User: The target is the IIA component of a glucose-subfamily PTS system from Enterococcus, possibly just one domain, and the binder is a nanobody.

Target: MTELFSVGSGRLVNLSEVEDEVFSQKMLGDGYGLLTDDTKLYSPVSGTVSMVYDTGHALGIQAEDGTEILIHVGIDTVELDRSVFDPKVRPGDKVDQKTVLTVVNWQRIQENGYDATVLVVSLGKQVARLASSEWISQGVPVVKVLP

Starting nanobody: EVQLVESGGGLVQAGDSLRLSCTASGRIDKYDPIAWFRQAPGKEREFVSVIFPEVGKADYADSVRGRFSISADSAKNTVYLQMNSLKPEDTAVYYCAVLPLSFVSRLRSANVYEHWGQGTQVTVSS

This is the structural model for those sequences.
């Protein structure tokens, strides 16, 4: 059963609290949000990179059980230029919780007034919370993906 | 580059049903939502419905909720809009469009969609 680990150290945010209706209503699926100062974001799961968006703001990972995991950095951040996101992986790459997925310039996101919440979503799945505290370290389990 | 082709439009009477198809050529990212918009004469393009094809989740404009149903067949690279209980007010050119995932917070706004079909006319006579 797939567990999703924290992609960085910071404050966990429930998806229901995100101001974006697609994420808050879980239209893509369930997961967690994270507010972090970490410039490096790590994979939440062991798997294979399925997609990296051209702007670098989002990418997908297929876990070994076939579950698709979306990592979406911020809200509406596709509007930012490529200098904000520096993806370190390509489609087909194998990753685990120690693999850096992307490097993020948080100052550029915040200076432009964008919501910087990192969204980690299991497509079409529900999750059960594993983490008990609001603050979490990178690489600690946050949720378990339900069948 | 993706290209979208709508089909299934026509002339029907109020109360009839009609099924529109949107077939993509080229690659659609499985995470990108696909939407239907419509434009009546003299009006702006308005949101009708959207689907996230990988998940099957859908949303609708209030004016069509309960009457229209959107679905996807990923094997055929096709999205369908089933329109039941059609009204004269539904008369419009219907367009399908693909939205990059990053604009999903604005999925109801036509101006964030990058790829559009040519449209198919639906005319509902009273």
């Amino acid at each position: 059963m797939t567990e999703l680990f924290s992609v960085g150290s910071g404050r966990l945010v429930n998806l229901s609290e995100v101001e974006d209706e697609v994420f808050s209503q879980k239209m893509l699926g369930d997961g967690y949000g994270l507010l972090t100062d970490d410039t490096k974001l790590y994979s939440p799961v062991s798997g294979t990179v399925s997609m990296v968006y051209d702007t670098g703001h989002a990418l997908g990972i297929q876990a070994e059980d076939g579950t698709e995991i979306l990592i979406h950095v911020g809200i509406d951040t596709v509007e930012l230029d490529r200098s904000v996101f520096d993806p370190k992986v390509r489609p087909g790459d194998k990753v685990d919780q120690k693999t850096v997925l992307t490097v993020v310039n948080w100052q550029r996101i915040q200076e432009n007034g964008y919501d910087a919440t990192v969204l980690v979503v299991s497509l079409g799945k529900q999750v059960a919370r594993l983490a008990s505290s609001e603050w979490i370290s990178q690489g600690v389990p946050v949720v378990k993906v339900l069948p | 580059e993706v290209q979208l082709v709508e089909s299934g439009g026509g002339l029907v009477q109020a109360g009839d049903s009609l099924r529109l198809s949107c077939t993509a050529s080229g690659r659609i990212d499985k995470y990108d939502p696909i939407a239907w918009f419509r434009q009546a004469p003299g009006k702006e393009r308005e949101f009708v419905s959207v689907i996230f094809p990988e998940v099957g989740k859908a949303d609708y404009a209030d004016s069509v909720r309960g009457r229209f149903s959107i679905s996807a067949d990923s094997a055929k690279n096709t999205v369908y809009l089933q329109m039941n209980s059609l009204k004269p007010e539904d008369t419009a050119v219907y367009y399908c469009a693909v939205l990059p995932l990053s604009f999903v917070s604005r999925l109801r706004s036509a101006n964030v969609y990058e790829h559009w079909g040519q449209g198919t006319q639906v005319t509902v006579s009273s």

What is the site like?

Reply: It combines greasy residues, including V22, F23, M27, L28 and V78, with acidic ones such as D20, E21, D54, D76 and E79. Numbering is sequential along each chain, with no antibody scheme. All structures and binding outcomes here come from computation, not measurement.

User: Is P100L with L101E, in the nanobody's CDR3, something I'd regret ordering?

Reply: Not really; predicted binding is about unchanged, and the starting design stays. Position 100 makes no steady contact either way. L101 touches the target's L70 and H72, whereas glutamate only grazes Y53 and D54. A new salt bridge from binder R108 to target E21 may compensate.

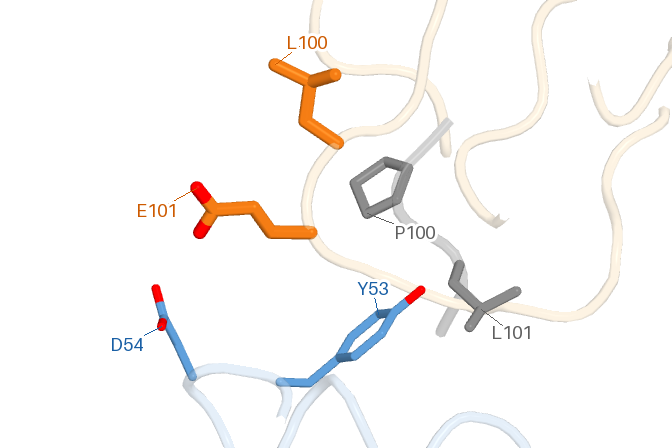
P100L and L101E near target Y53 and D54, with old side chains gray, new ones orange and target residues blue. Only one of the repeated predictions is pictured each time, with dashes for its possible hydrogen bonds; the text counts only contacts that most of the models share.

User: What's the binding outcome of S102H with S105K?

Reply: A predicted reduction. S102 rests against target H57 and V78, and S105 hydrogen-bonds to D20 and D76. The variant cannot be placed reliably, so neither replacement can be singled out.

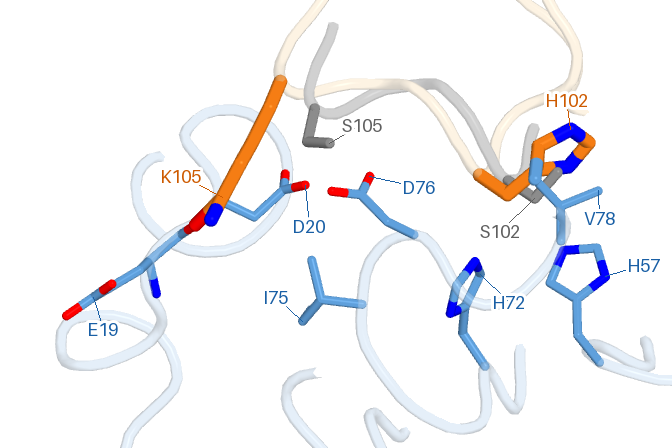
S102H and S105K with target D20, H57, D76 and V78.

User: What happens to binding in the P53R variant?

Reply: It likely goes up, making this the best design so far. Neither residue steadily touches the target, but binder V55 gains contact with M27, K57 with the Q25 backbone, and S105 sits closer against D76. Removing proline may let CDR2 settle differently.

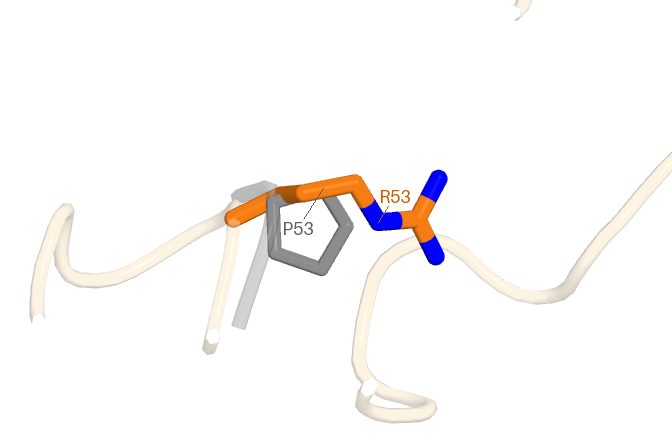
P53R, with no target residue close enough to draw.

User: Would I regret adding S105G?

Reply: Probably; predicted binding gets worse. Serine hydrogen-bonds to target D76, including its backbone, while glycine only brushes D20 and D76. Losing that attachment plausibly explains the drop.

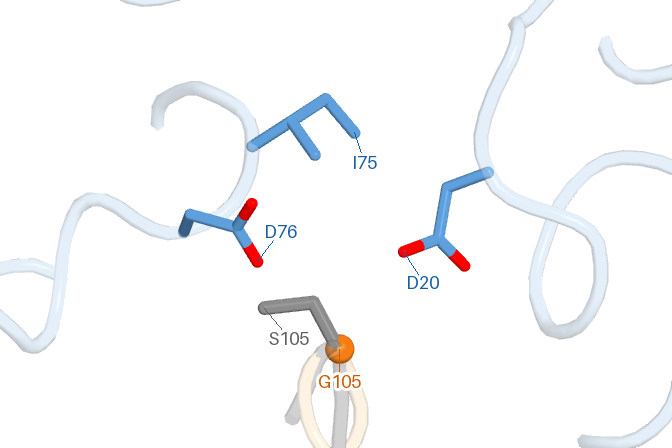
S105G beside target D20, I75 and D76.

User: What's the outcome of F52Y with S105V?

Reply: A large predicted reduction, with no trustworthy pose. Binder F52 lies against target V22, M27 and L28, and valine lacks the hydroxyl S105 offers D76. Either replacement could be responsible.

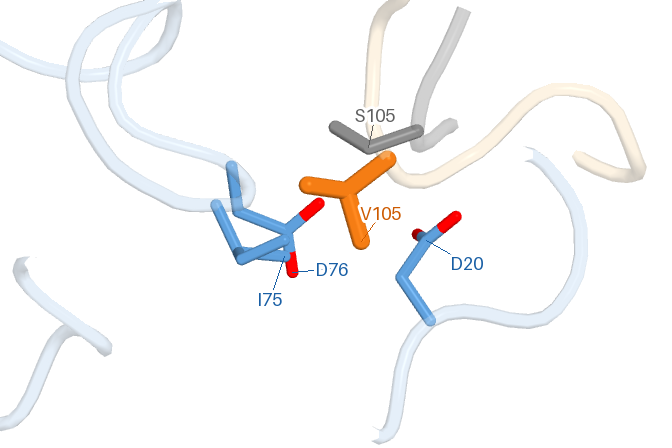
S105V near target D20, I75 and D76.

User: What happens with F103I and L107I?

Reply: Binding likely goes down. Position 107 keeps target V22, but 103 leaves V78 for a pocket including F23, H72 and I75. The pose shifts, and binder V55 and K57 lose M27, which may outweigh the new contacts.

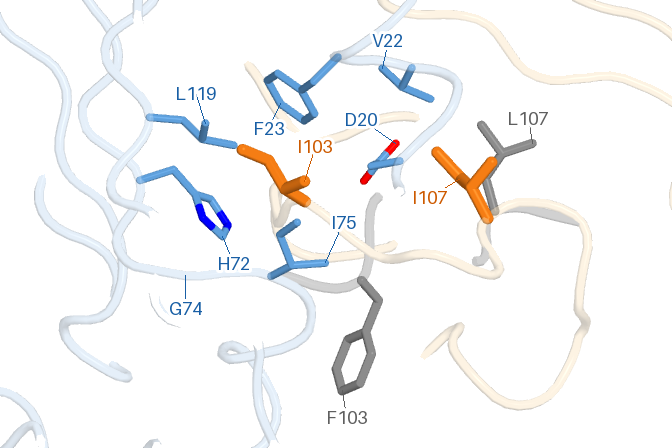
F103I and L107I among target V22, F23, H72 and I75.

User: Would I regret F52K with F103Y?

Reply: Probably; predicted binding gets far worse, and the placement is unreliable. Lysine puts a charge where F52 meets the target's greasy V22, M27 and L28. That is a plausible cause, though the ring touching V78 changes too.

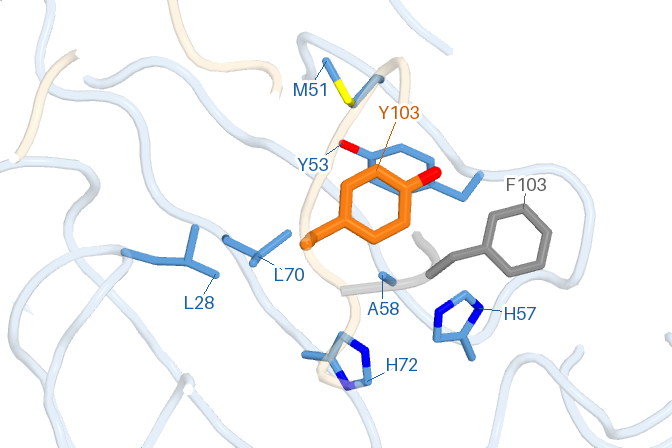
F103Y with target L28, Y53, H57 and H72.

User: What's the outcome of Y31F, in CDR1?

Reply: A large predicted reduction, without a dependable pose. Y31 lies against target E68 and L123, and hydrogen-bonds to E68 in some models, including the starting one. Only the hydroxyl is removed, suggesting it matters beside that acid.

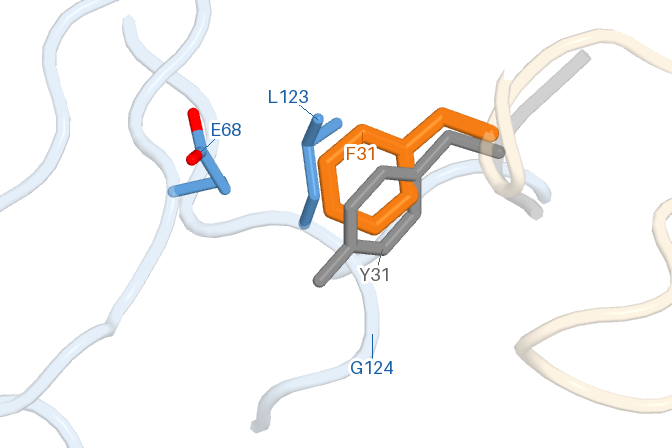
Y31F beside target E68, L123 and G124.

User: What happens with V104N and S105R?

Reply: Binding likely falls. Arginine forms a salt bridge with target D76, but asparagine gives up valine's contacts with V22, F23 and L28. The pose shifts and CDR2 loosens from M27. The bridge apparently cannot repay those losses.

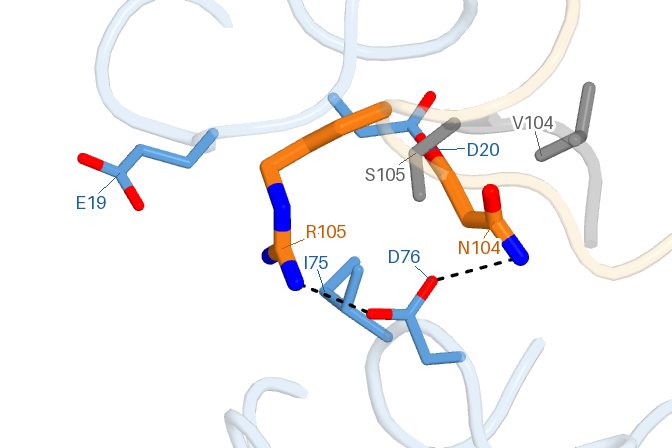
V104N and S105R near target E19, D20, I75 and D76.

User: Would I regret V55G with A58R?

Reply: Probably; predicted binding gets worse. Glycine abandons valine's contacts with target M27 and L28, and arginine finds no steady partner where alanine grazed M27. Binder K57 also loses its bond to Q25. Reduced hydrophobic coverage may be the cost.

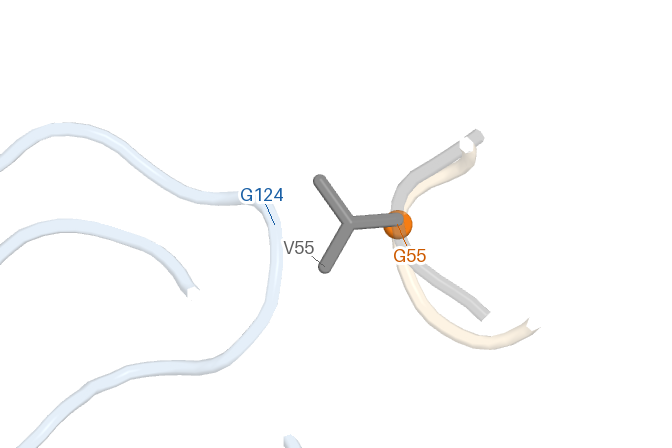
V55G near target G124.

User: What's the outcome of F52P with A58R?

Reply: A large predicted reduction, and no credible pose. Proline removes the ring covering target V22, M27 and L28 and could distort CDR2, although A58R may contribute.

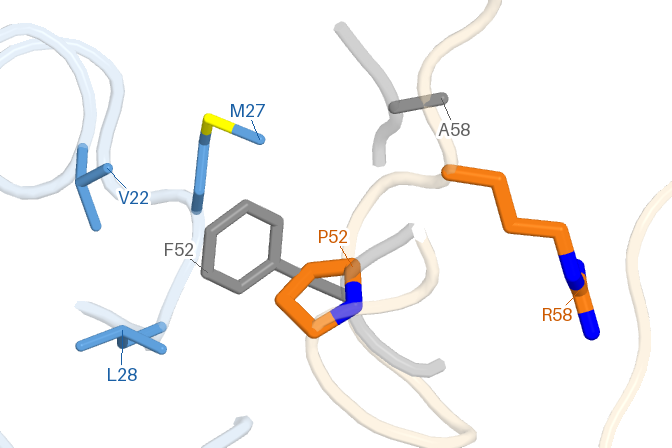
F52P and A58R with target V22, M27 and L28.

User: What happens with S105L and L107Y?

Reply: Binding likely rises, and both join R53 in the best design so far. Leucine trades serine's bonds to target D76 for contact with D20, V22, F23 and I75, a largely greasy pocket. Tyrosine keeps V22 and adds a hydrogen bond to E21. Either or both could supply the gain.

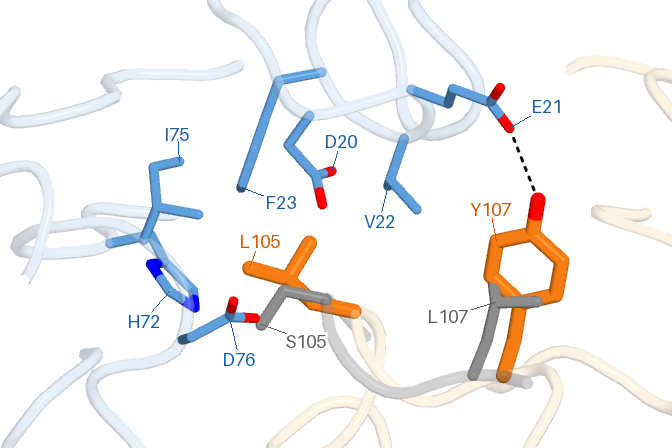
S105L and L107Y among target D20, E21, V22, F23 and I75.

User: Would I regret E54T?

Reply: Probably; predicted binding gets worse. Both binder residues merely skim target G124, so the contacts don't explain it.

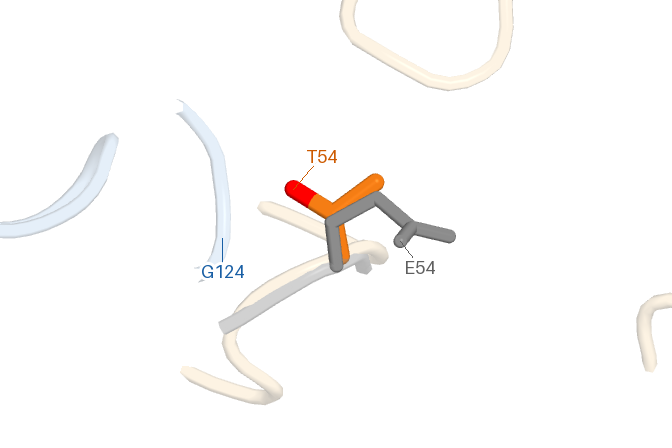
E54T near target G124.

User: What's the outcome of S102K with F103Y?

Reply: A predicted improvement, and both are kept in the best design so far. Position 102 loses a backbone hydrogen bond to target H57 but keeps Y53, gains V78 and forms a salt bridge with D54. Position 103 still touches V78. The charge pairing is an appealing explanation, though it isn't isolated.

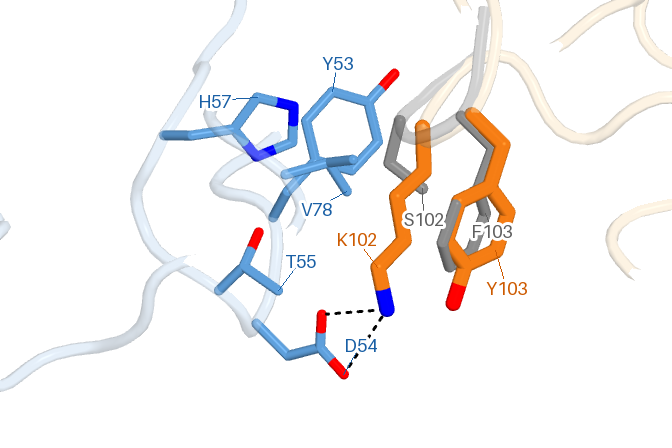
S102K and F103Y beside target Y53, D54, H57 and V78.

User: What happens with F52Y alone?

Reply: Binding likely drops sharply. Tyrosine keeps target M27 and L28 and even adds V22, but binder V104 loses V22 and R108 loses its salt bridge to E21. The hydroxyl may suit this greasy patch poorly and disturb CDR3.

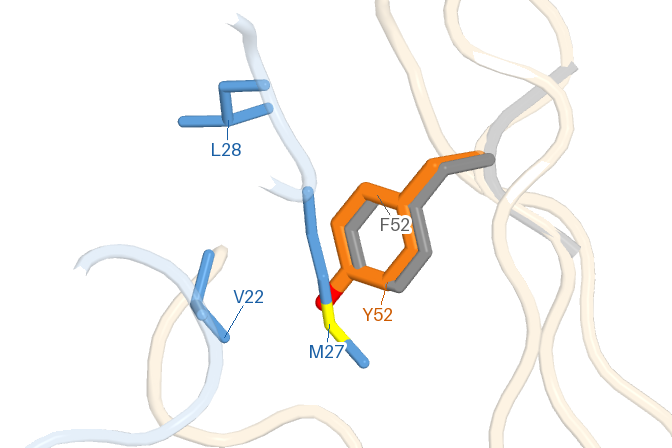
F52Y against target V22, M27 and L28.

User: Would I regret K102N with L105K?

Reply: Probably; predicted binding gets far worse, with no convincing placement. Asparagine cannot form the salt bridge to target D54, and lysine brings charge to leucine's spot by V22, F23 and I75. Both could hurt.

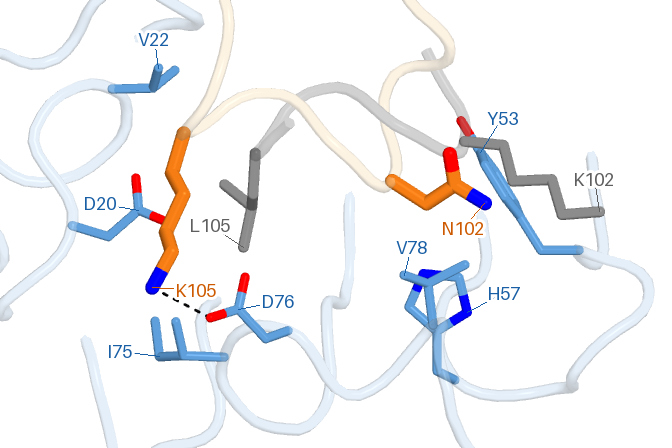
K102N and L105K with target D20, V22, Y53, I75 and V78.

User: What's the outcome of K57R with L105S?

Reply: A predicted reduction. Arginine preserves lysine's contacts with target Q25 and M27, while serine exchanges leucine's pocket contacts for a hydrogen bond to D20. That points toward position 105, without proving it.

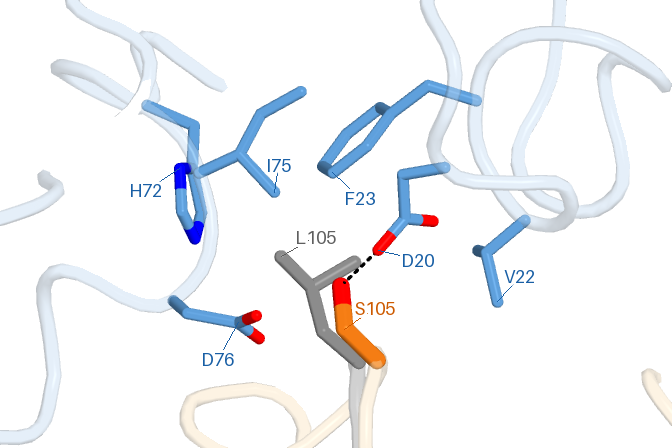
L105S near target D20, V22, F23 and I75.

User: What happens with L105Y and R106S?

Reply: Binding likely falls steeply. Tyrosine loses target V22 but reaches H72 and the G74 backbone with hydrogen bonds. Serine forfeits the salt bridge from R106 to E79, and binder K102 loses V78. The missing bridge, the bulkier ring or both may be responsible.

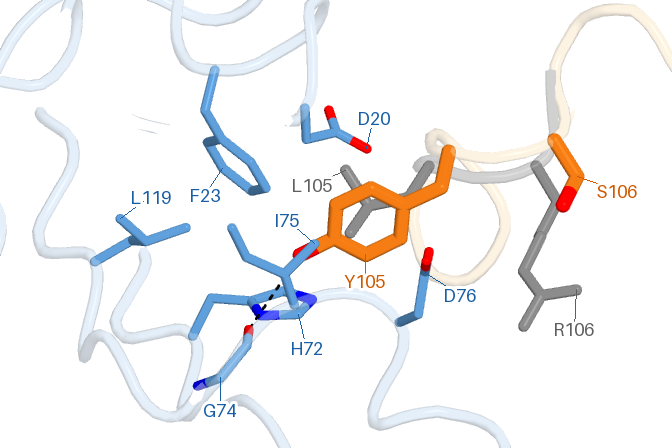
L105Y and R106S with target D20, F23, H72, G74 and I75.

User: Which design is best overall?

Reply: The one carrying P53R, S102K, F103Y, S105L and L107Y. Its predicted binding is far better than the starting design's, with moderate confidence in the modelled interface.

Final nanobody: EVQLVESGGGLVQAGDSLRLSCTASGRIDKYDPIAWFRQAPGKEREFVSVIFREVGKADYADSVRGRFSISADSAKNTVYLQMNSLKPEDTAVYYCAVLPLKYVLRYRSANVYEHWGQGTQVTVSS

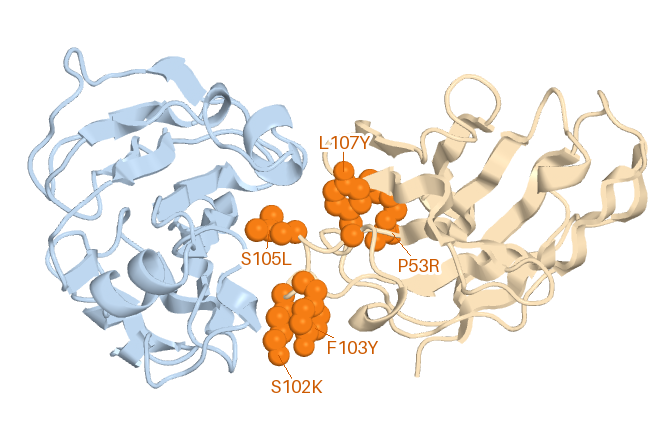
The final complex, with the target pale blue, the binder pale orange and changed side chains as orange spheres.

User: What does this target want from a binder?

Reply: The predictions favor a hydrophobic center with polar partners around it. Binder F52, V55, L101 and V104 together cover target V22, M27 and L28, while L105 sits by F23 and I75 and an aromatic ring at 103 meets V78. Around them, positive side chains at 102, 106 and 108 pair with target D54, E79 and E21, and K57 holds the Q25 backbone. Tyrosines suit 31, beside E68, and 107, beside E21. R53 and E54 are favored despite making little or no contact.

The predictions argue against replacing F52, even with tyrosine, removing the hydroxyl of Y31, or putting glycine at 105. Less certainly, since those replacements come in pairs, they disfavor stripping hydrophobic side chains from 55 or 104, placing positive charge at 105, and giving up the salt bridges at 102 and 106.